Target, a tetratricopeptide repeat protein from an Acidobacteriota bacterium: MSHEKHYEKGMEHFAEDQLELAIEELKQALEANPEFGDALHALTMCYYHHGDLDQALEYGKRFRDQEPSNPLAYTSLSMIYNAKGMVPEAEEMGAKAKSAEQSDGSEH

Starting nanobody (VHH), numbered sequentially along the chain: QVQLVESGGGLVQAGDSLRLSCAASGRTSILGAMAWFRQAPGKEREFVAAIHTYSGGTYYADSVRGRFTISKDNAKNTVNLRMNSLKSEDTAIYYCAAGFLFSYSGRFSVEGYRYWGQGTQVTVSS

Computed backbone of the complex, before any changes:
């Protein structure tokens, strides 16, 4: 099964609040393609919503490393740091997310 | 399960303003993305505006930039589209859309959004 098929199945599970099944499928997507940024993002958010913030942080950092220009990489880390009570780190990531958005086509 | 219900459509004159609202219900706390799309008669559904629900980051189609504003009211679980300086080419059915993740690569396309409302008609007469 392709990494895209694993990703789609994982997202179906995520939509149904089946977070453990979603995590299983998204990890299979990463085994097939370790640089799959969409799967890194989805897995980060699955762990975040599951409450496994240490795992969310580890995958969130991998997502940022893979897609350093993507504002969502920094937004995801900001959400995780806020949930861990690490306010200065969350604020730093929020600022980086805004900077990344402004280098996109959305500024005015 | 997430349900979206649009309101605020109607018949207006060119140059008028109109405000659309989208009420979200169900598992709304995990929604990462909300958007507006529109479909004119005989055309495909096209992107209008999107908002990242956590950061408040907004994105607009070039055809509406500077005239339309998307915003989110977290207290009411609603997303609004304020449409100023309406033109006849803005005539369409406007759809609210939402997704669990904000898809950066898919933010402008229908495939980036999992949930959809029934639509509200906006008609702009010249």
């Amino acid at each position: 099964m392709s990494h895209e098929k694993h990703y789609e199945k994982g997202m179906e599970h995520f939509a149904e609040d089946q977070l453990e099944l979603a995590i299983e499928e998204l990890k299979q997507a990463l085994e097939a393609n370790p640089e799959f940024g969409d799967a890194l993002h989805a897995l980060t958010m699955c762990y975040y919503h599951h409450g496994d913030l240490d795992q969310a942080l580890e995958y969130g950092k991998r997502f940022r490393d893979q897609e350093p220009s993507n504002p969502l990489a920094y937004t995801s880390l900001s959400m995780i740091y806020n949930a861990k009570g690490m306010v200065p780190e969350a604020e730093e990531m929020g600022a980086k997310a805004k900077s990344a958005e402004q280098s996109d086509g959305s500024e005015h | 399960q997430v349900q979206l219900v649009e309101s605020g459509g109607g018949l207006v004159q060119a140059g008028d303003s109109l405000r659309l609202s989208c009420a979200a219900s169900g598992r709304t706390s995990i929604l990462g993305a909300m958007a507006w799309f529109r479909q004119a008669p005989g055309k495909e559904r096209e992107f209008v505006a999107a908002i990242h629900t956590y950061s408040g980051g907004t994105y607009y189609a070039d055809s509406v930039r500077g005239r339309f504003t998307i915003s989110k009211d977290n207290a009411k679980n609603t997303v609004n589209l304020r449409m100023n300086s309406l033109k006849s080419e803005d005539t369409a059915i406007y759809y609210c859309a939402a997704g669990f993740l904000f898809s950066y690569s898919g933010r402008f396309s229908v495939e980036g959004y999992r949930y959809w409302g029934q639509g509200t008609q906006v008609t702009v007469s010249s």

All structures and binding effects described here are computed predictions, not measurements.

## Variant 1: positions 100, 101 and 107

Judged against the starting design, the p.Phe100Tyr + p.Leu101Phe + p.Arg107Tyr variant's predicted hold on the target is far looser. In the starting CDR3, Phe100 rests on target Ala15, Leu101 lies among target Met11, Phe14, His41, Ala42 and Met45, and Arg107 forms a salt bridge with target Asp104. The variant has no reliable pose. Crowding at 101 or the lost charge could contribute, but the mutations cannot be separated.

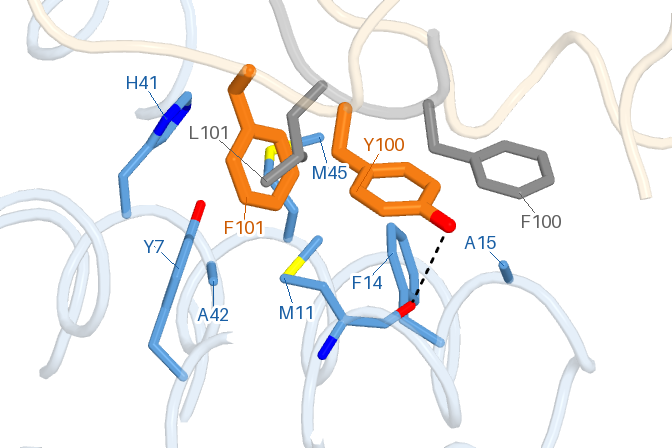
p.Leu101Phe and p.Phe100Tyr near target Met11, Phe14 and Ala15, with old side chains gray, new ones orange and target residues blue. The close-ups each come from a single predicted structure, whose polar contacts are dashed; some don't hold up in repeat predictions, and the text doesn't count them.

## Variant 2: positions 54, 59 and 102

According to the structural model, p.Tyr54Asn + p.Tyr59Leu + p.Phe102Leu decreases binding. In CDR2, Tyr54 originally covers target Thr75 and Met79 and hydrogen-bonds to target Asn82, while Tyr59 hydrogen-bonds to target Glu101. Binder Phe102 contacts target Leu72. The new placement is uncertain, but removing these rings and the tyrosine hydroxyls plausibly costs both packing and hydrogen bonding.

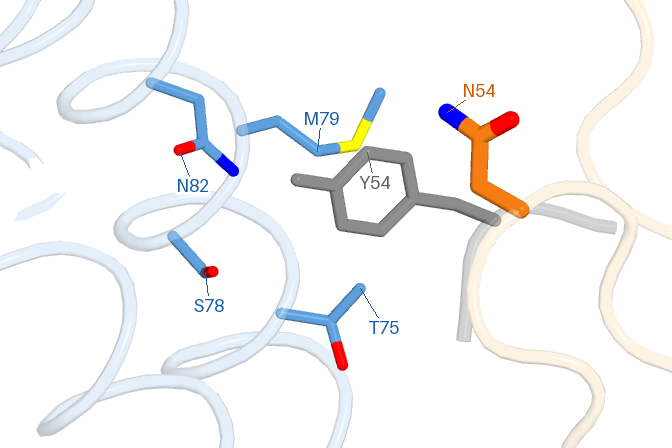
p.Tyr54Asn, laid onto the earlier pose, beside target Thr75, Met79 and Asn82.

## Variant 3: position 104

The p.Tyr104Asn variant's predicted grip is looser than before. Binder Tyr104 lies against target Asn70, Pro71 and Leu72 and hydrogen-bonds to target Asp104. No dependable pose emerges for this single mutation. Asparagine can still form hydrogen bonds, so the loss probably reflects the reach and flat surface of tyrosine.

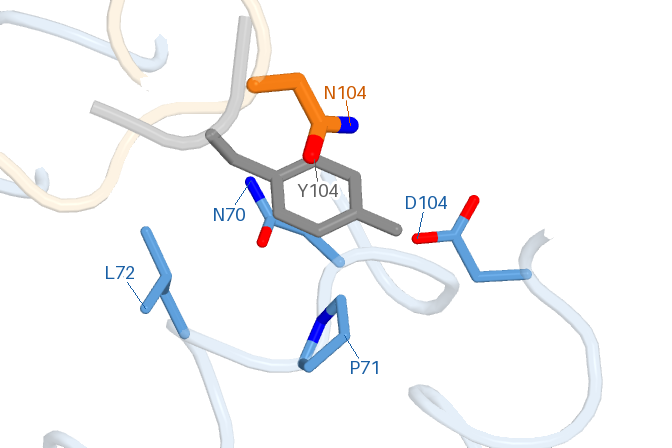
p.Tyr104Asn, laid onto the earlier pose, beside target Asn70, Pro71, Leu72 and Asp104.

## Variant 4: positions 27, 101 and 115

The combination p.Arg27His + p.Leu101Trp + p.Tyr115Val is predicted to destabilize binding. Arg27, in CDR1, pairs with target Asp17 and hydrogen-bonds to the backbone of target Ala15, which binder Tyr115 only grazes. Histidine is shorter than arginine and mostly uncharged, and tryptophan may overfill the hydrophobic site of binder Leu101. The variant cannot be placed reliably, so both explanations are tentative.

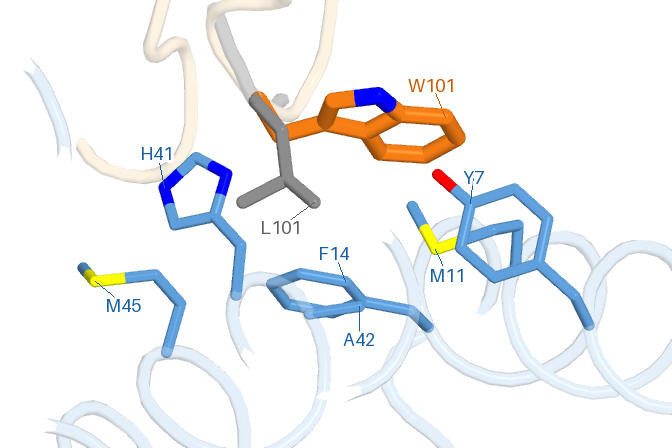
p.Leu101Trp, laid onto the earlier pose, among target Met11, Phe14, His41 and Met45.

## Variant 5: positions 30, 104 and 114

Against the running best, still the starting design, p.Ile30Ser + p.Tyr104His + p.Arg114Met has a far looser predicted hold. Binder Ile30 originally contacts target His49, and binder Arg114 contacts target Ala15. The new contacts are unresolved. Serine offers little nonpolar surface and histidine lacks the reach of Tyr104, which fits variant 3 without identifying the responsible mutation.

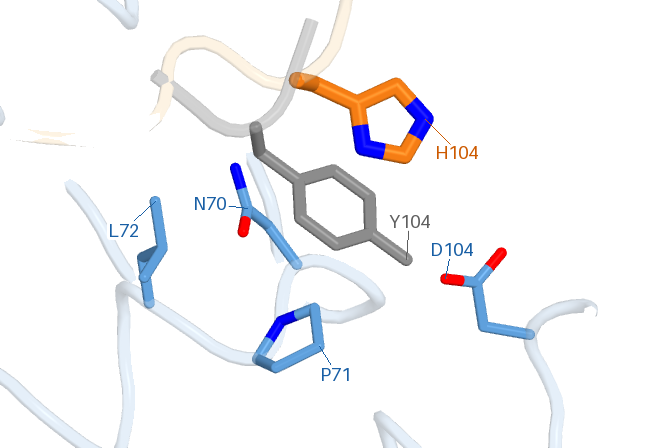
p.Tyr104His, laid onto the earlier pose, near target Pro71, Leu72 and Asp104.

## Variant 6: positions 52, 100 and 101

In the model, p.His52Leu + p.Phe100Trp + p.Leu101Trp decreases binding. Leucine replaces the binder histidine that meets target Thr75, and adjacent tryptophans replace the CDR3 residues facing the target's Met11 to Ala15 stretch. No trustworthy pose results. The added bulk may be hard to accommodate against this helix.

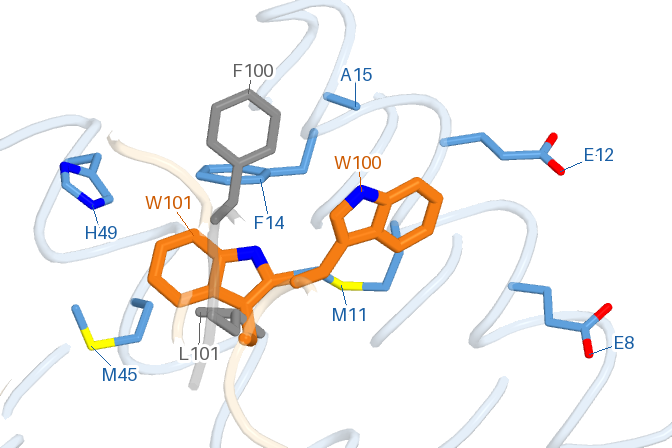
p.Leu101Trp and p.Phe100Trp near target Met11, Phe14, Ala15 and Met45.

## Variant 7: positions 55 and 107

The p.Ser55Ile + p.Arg107Ile variant's predicted grip is much tighter than before, and it becomes the running best. Binder Ser55 only skims the target, whereas Ile55 lies against target Thr75 and Gly94. Binder Ile107 gives up the salt bridge to target Asp104 and makes no lasting contact, so that bridge is dispensable here.

CDR3 also rearranges. Binder Leu101 leaves target Met11 and His41 for target Leu72, while binder Phe102 moves onto target Met11 and Phe14. Seating an aromatic ring in this hydrophobic patch may explain the gain, although neither mutation is tested alone.

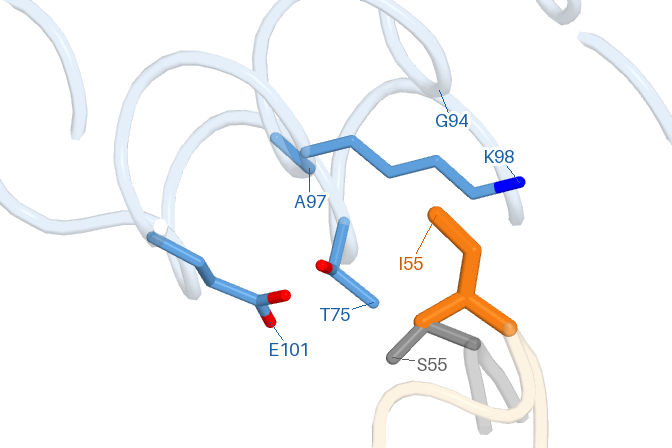
p.Ser55Ile beside target Thr75, Gly94 and Glu101.

## Variant 8: positions 57, 114 and 115

The computed effect of p.Gly57Val + p.Arg114Tyr + p.Tyr115Trp on binding is destabilizing. Binder Val57 presses against target Glu101, which glycine only grazed. Binder Tyr114 retains the contact with target Ala15, and Trp115 now leans on it too. The added contacts do not explain the decline, though a nonpolar valine may be a poor neighbor for a carboxylate.

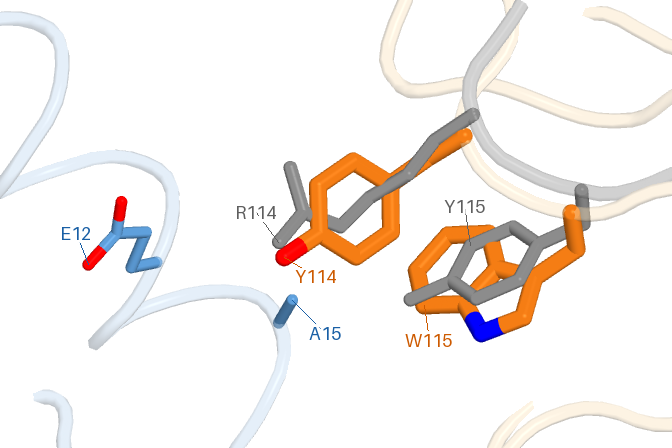
p.Arg114Tyr and p.Tyr115Trp near target Glu12 and Ala15.

## Variant 9: positions 59, 100 and 101

Judged against the running best, the modelled hold of p.Tyr59Glu + p.Phe100Met + p.Leu101Met is far looser. The methionines keep their predecessors' partners: target Phe14 and Ala15 for position 100, and target Leu72 for 101. Binder Glu59, however, loses tyrosine's hydrogen bond and packing with target Glu101, and binder His52 leaves target Thr75. Replacing a donor with an acid near another acid is a plausible cause, although the flexible methionines may also contribute.

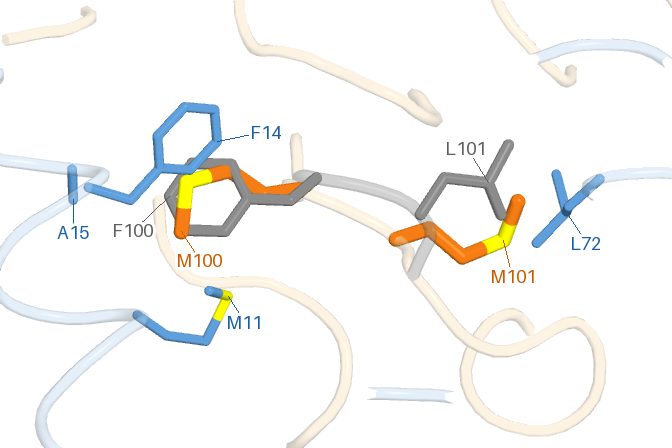
p.Phe100Met and p.Leu101Met near target Phe14, Ala15 and Leu72.

## Variant 10: position 101

According to the structural model, p.Leu101Pro sharply decreases binding. Binder Leu101 contacts target Leu72 in the running best, and the proline variant has no well-defined pose. Proline shortens the side chain, removes a backbone NH and restricts the loop, so it may disturb both this contact and the placement of neighboring Phe102.

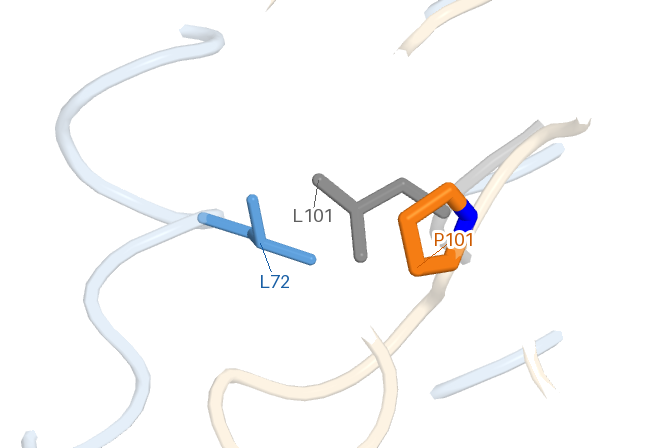
p.Leu101Pro beside target Leu72.

## Variant 11: positions 30, 104 and 108

The expected grip of p.Ile30Lys + p.Tyr104Trp + p.Phe108Gly is much looser than before. In the running best, binder Ile30 meets target Phe14, Tyr104 covers target Pro71 and Leu72, and Phe108 has no persistent target partner. The variant's placement is uncertain. Lysine brings charge to a nonpolar contact, tryptophan enlarges the ring, and glycine may loosen CDR3, so several causes are possible.

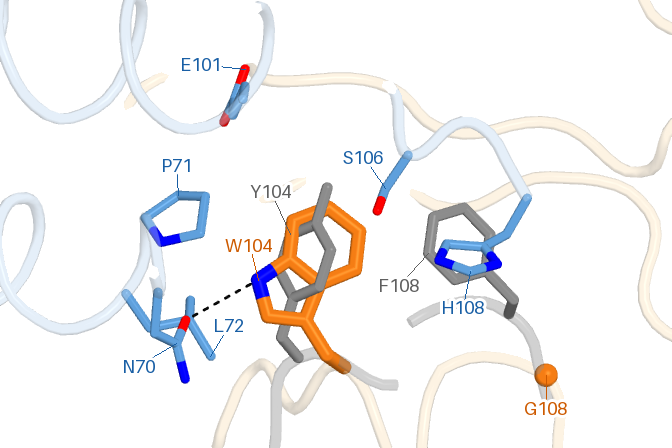
p.Tyr104Trp and p.Phe108Gly with target Pro71, Leu72 and His108.

## Variant 12: position 102

On its own, p.Phe102Leu is predicted to be strongly destabilizing for binding. Binder Phe102 sits among target Met11, Phe14, Ala42 and Met45, and its backbone hydrogen-bonds to target His41. Leucine preserves all of this except the contact with target Phe14. Hydrophobicity alone therefore seems insufficient, and the site appears to need the ring's size or aromatic character.

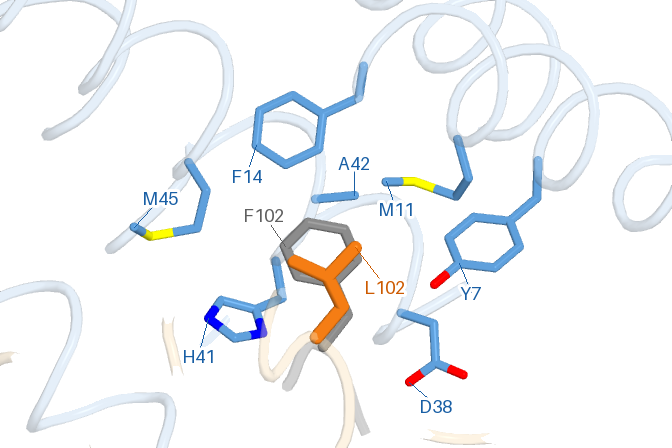
p.Phe102Leu among target Met11, Phe14, His41, Ala42 and Met45.

## Variant 13: positions 27, 52 and 101

Compared with the running best, p.Arg27Leu + p.His52Gln + p.Leu101Val has a far looser predicted hold. Binder Arg27 hydrogen-bonds to the backbone of target Phe14 and Ala15, which a leucine side chain cannot do. The other mutations alter the binder residues touching target Thr75 and Leu72. Without a reliable pose, their shares of the loss remain unknown.

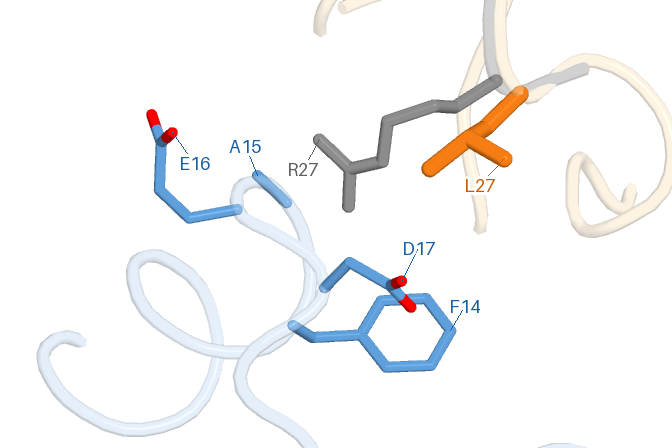
p.Arg27Leu, laid onto the earlier pose, beside target Phe14, Ala15, Glu16 and Asp17.

## Variant 14: position 57

In the model, p.Gly57Ser increases binding, and the variant becomes the running best. Binder Gly57 only brushes target Glu101, whereas serine hydrogen-bonds to it. A small hydroxyl likely suits this carboxylate because it supplies a donor with little bulk, something the valine of variant 8 cannot offer.

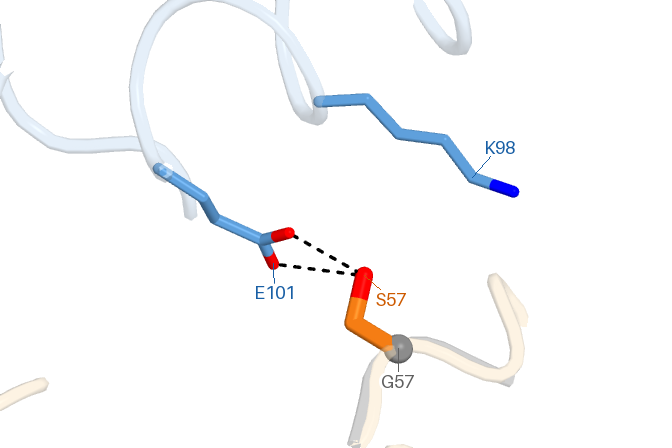
p.Gly57Ser near target Lys98 and Glu101.

## Variant 15: position 110

The p.Val110Glu variant's predicted grip is about as tight as before. Neither valine nor glutamate at this CDR3 position keeps in contact with the target, which probably explains why the added charge is tolerated. The running best is unchanged.

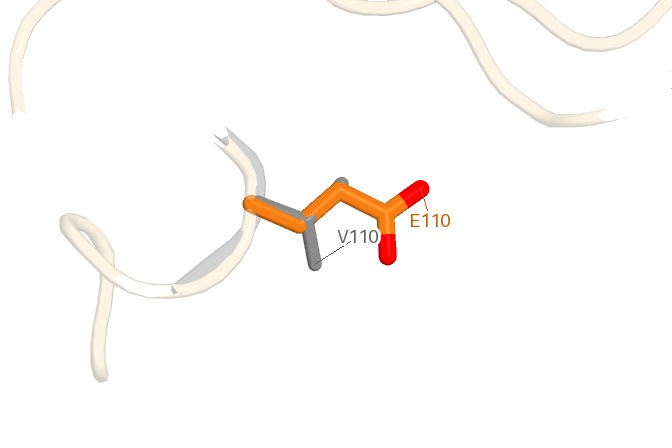
p.Val110Glu, with no target residue close enough to be drawn.

## Variant 16: positions 55, 101 and 103

The combination p.Ile55Asp + p.Leu101Trp + p.Ser103Ala is computed to destabilize binding strongly. Binder Ile55 makes only glancing contacts in the running best, but Asp55 puts a negative charge close to target Glu101, suggesting repulsion. Binder Trp101 still reaches target Leu72, and Ala103, like serine, only skims target Asp38 and Leu72. Elsewhere, binder Tyr54 loses target Ser78 and binder Tyr104 loses target Leu72, so the disturbance spans both loops.

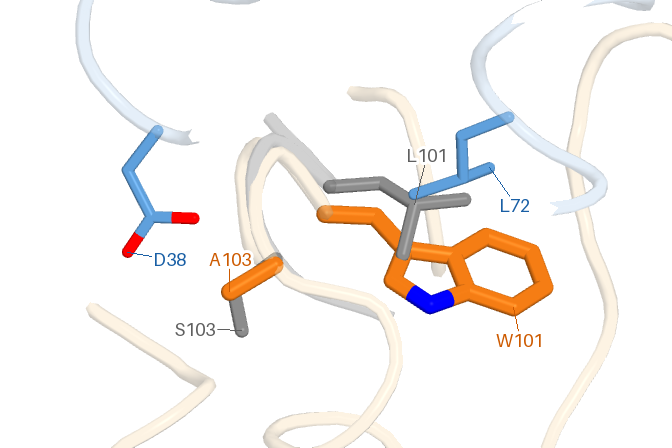
p.Leu101Trp and p.Ser103Ala near target Asp38 and Leu72.

## Variant 17: positions 55, 106 and 110

Judged against the running best, the p.Ile55Ser + p.Gly106Leu + p.Val110Glu variant's predicted hold is firmer, and all three mutations are carried forward. None of the new residues stays in touch with the target, so contacts do not explain the gain. Since p.Val110Glu is neutral alone, the benefit may come from restoring Ser55 or from Leu106 restricting CDR3. The reversion also indicates that the improved interface does not require Ile55.

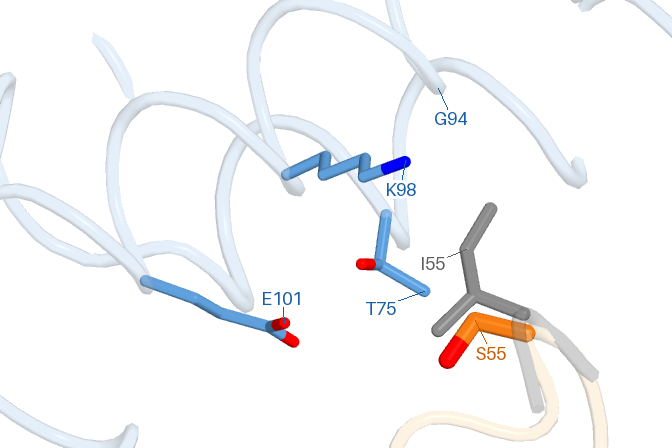
p.Ile55Ser near target Thr75, Gly94, Lys98 and Glu101.

## Variant 18: position 115

According to the structural model, p.Tyr115Ala greatly decreases binding. Binder Tyr115 only grazes target Ala15, yet with alanine both this touch and the neighboring contact between binder Arg114 and target Ala15 disappear. The ring may support the base of CDR3, making it more important than its direct contact suggests.

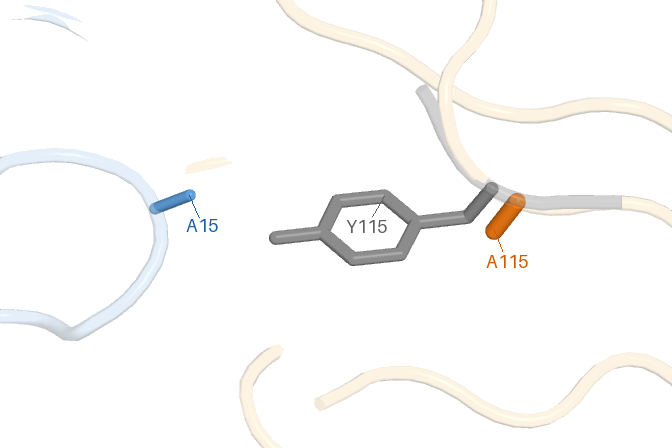
p.Tyr115Ala beside target Ala15.

## Variant 19: positions 27 and 103

The predicted grip of p.Arg27Lys + p.Ser103Lys is much looser than before. Binder Lys27 keeps the salt bridge to target Asp17 but loses arginine's hydrogen bonds to the backbone of target Phe14 and Ala15, along with its contact with target Glu16. Binder Lys103 gains contact with target Asp38, and binder Phe108 with target His108. Charge alone may not replace arginine's branched set of donors, although Lys103 could share the blame.

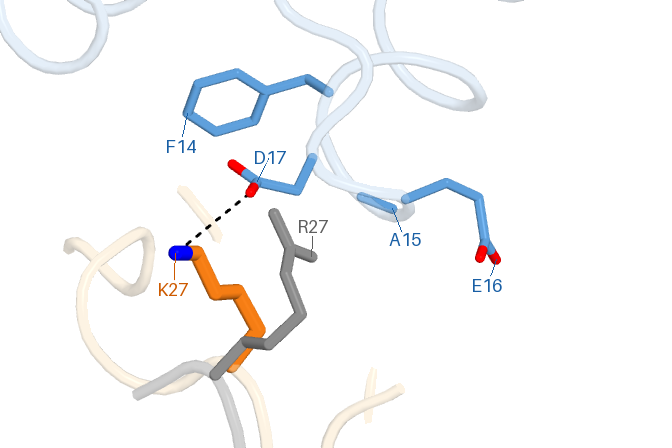
p.Arg27Lys beside target Phe14, Ala15, Glu16 and Asp17.

## Final design and target preferences

Variant 17 is the overall best, with the sequence: QVQLVESGGGLVQAGDSLRLSCAASGRTSILGAMAWFRQAPGKEREFVAAIHTYSGSTYYADSVRGRFTISKDNAKNTVNLRMNSLKSEDTAIYYCAAGFLFSYSLIFSEEGYRYWGQGTQVTVSS

It differs from the start by p.Gly57Ser + p.Gly106Leu + p.Arg107Ile + p.Val110Glu. Its predicted binding is far stronger, and its interface is modelled with confidence.

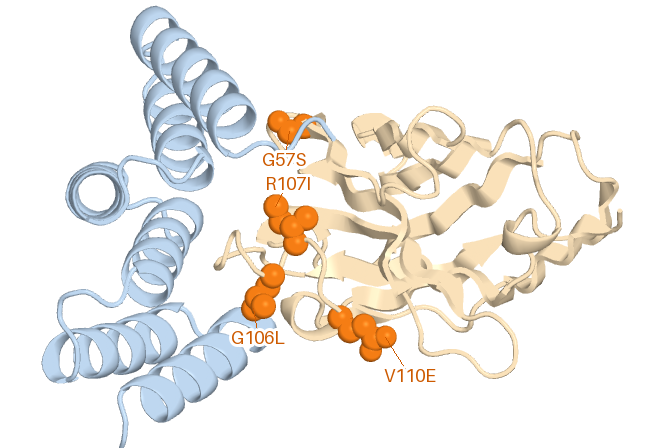
The final complex, with the target pale blue, the binder pale orange and side chains that differ from the start as orange spheres.

The predictions favor an aromatic ring at binder position 102, seated among target Tyr7, Met11, Phe14, His41, Ala42 and Met45. Around it, they favor keeping binder Phe100 against target Phe14 and Ala15, Leu101 against target Leu72, and Tyr104 over target Pro71 and Leu72. Binder Tyr115 appears to provide support from the edge.

In CDR1, the predictions favor Arg27, which engages both target Asp17 and the nearby backbone, and nonpolar Ile30 against target Phe14 and His49. In CDR2, they favor Tyr54 along target Thr75, Ser78 and Met79, with hydroxyl donors at 57 and 59 for target Glu101. Of these, only position 57 is tested alone.

The predictions argue against shrinking the rings at binder positions 102, 104 and 115, and against proline at 101. More tentatively, because the evidence comes from combined mutations, they disfavor acids near target Glu101, replacing binder Arg27, and larger aromatics at binder positions 100 and 101.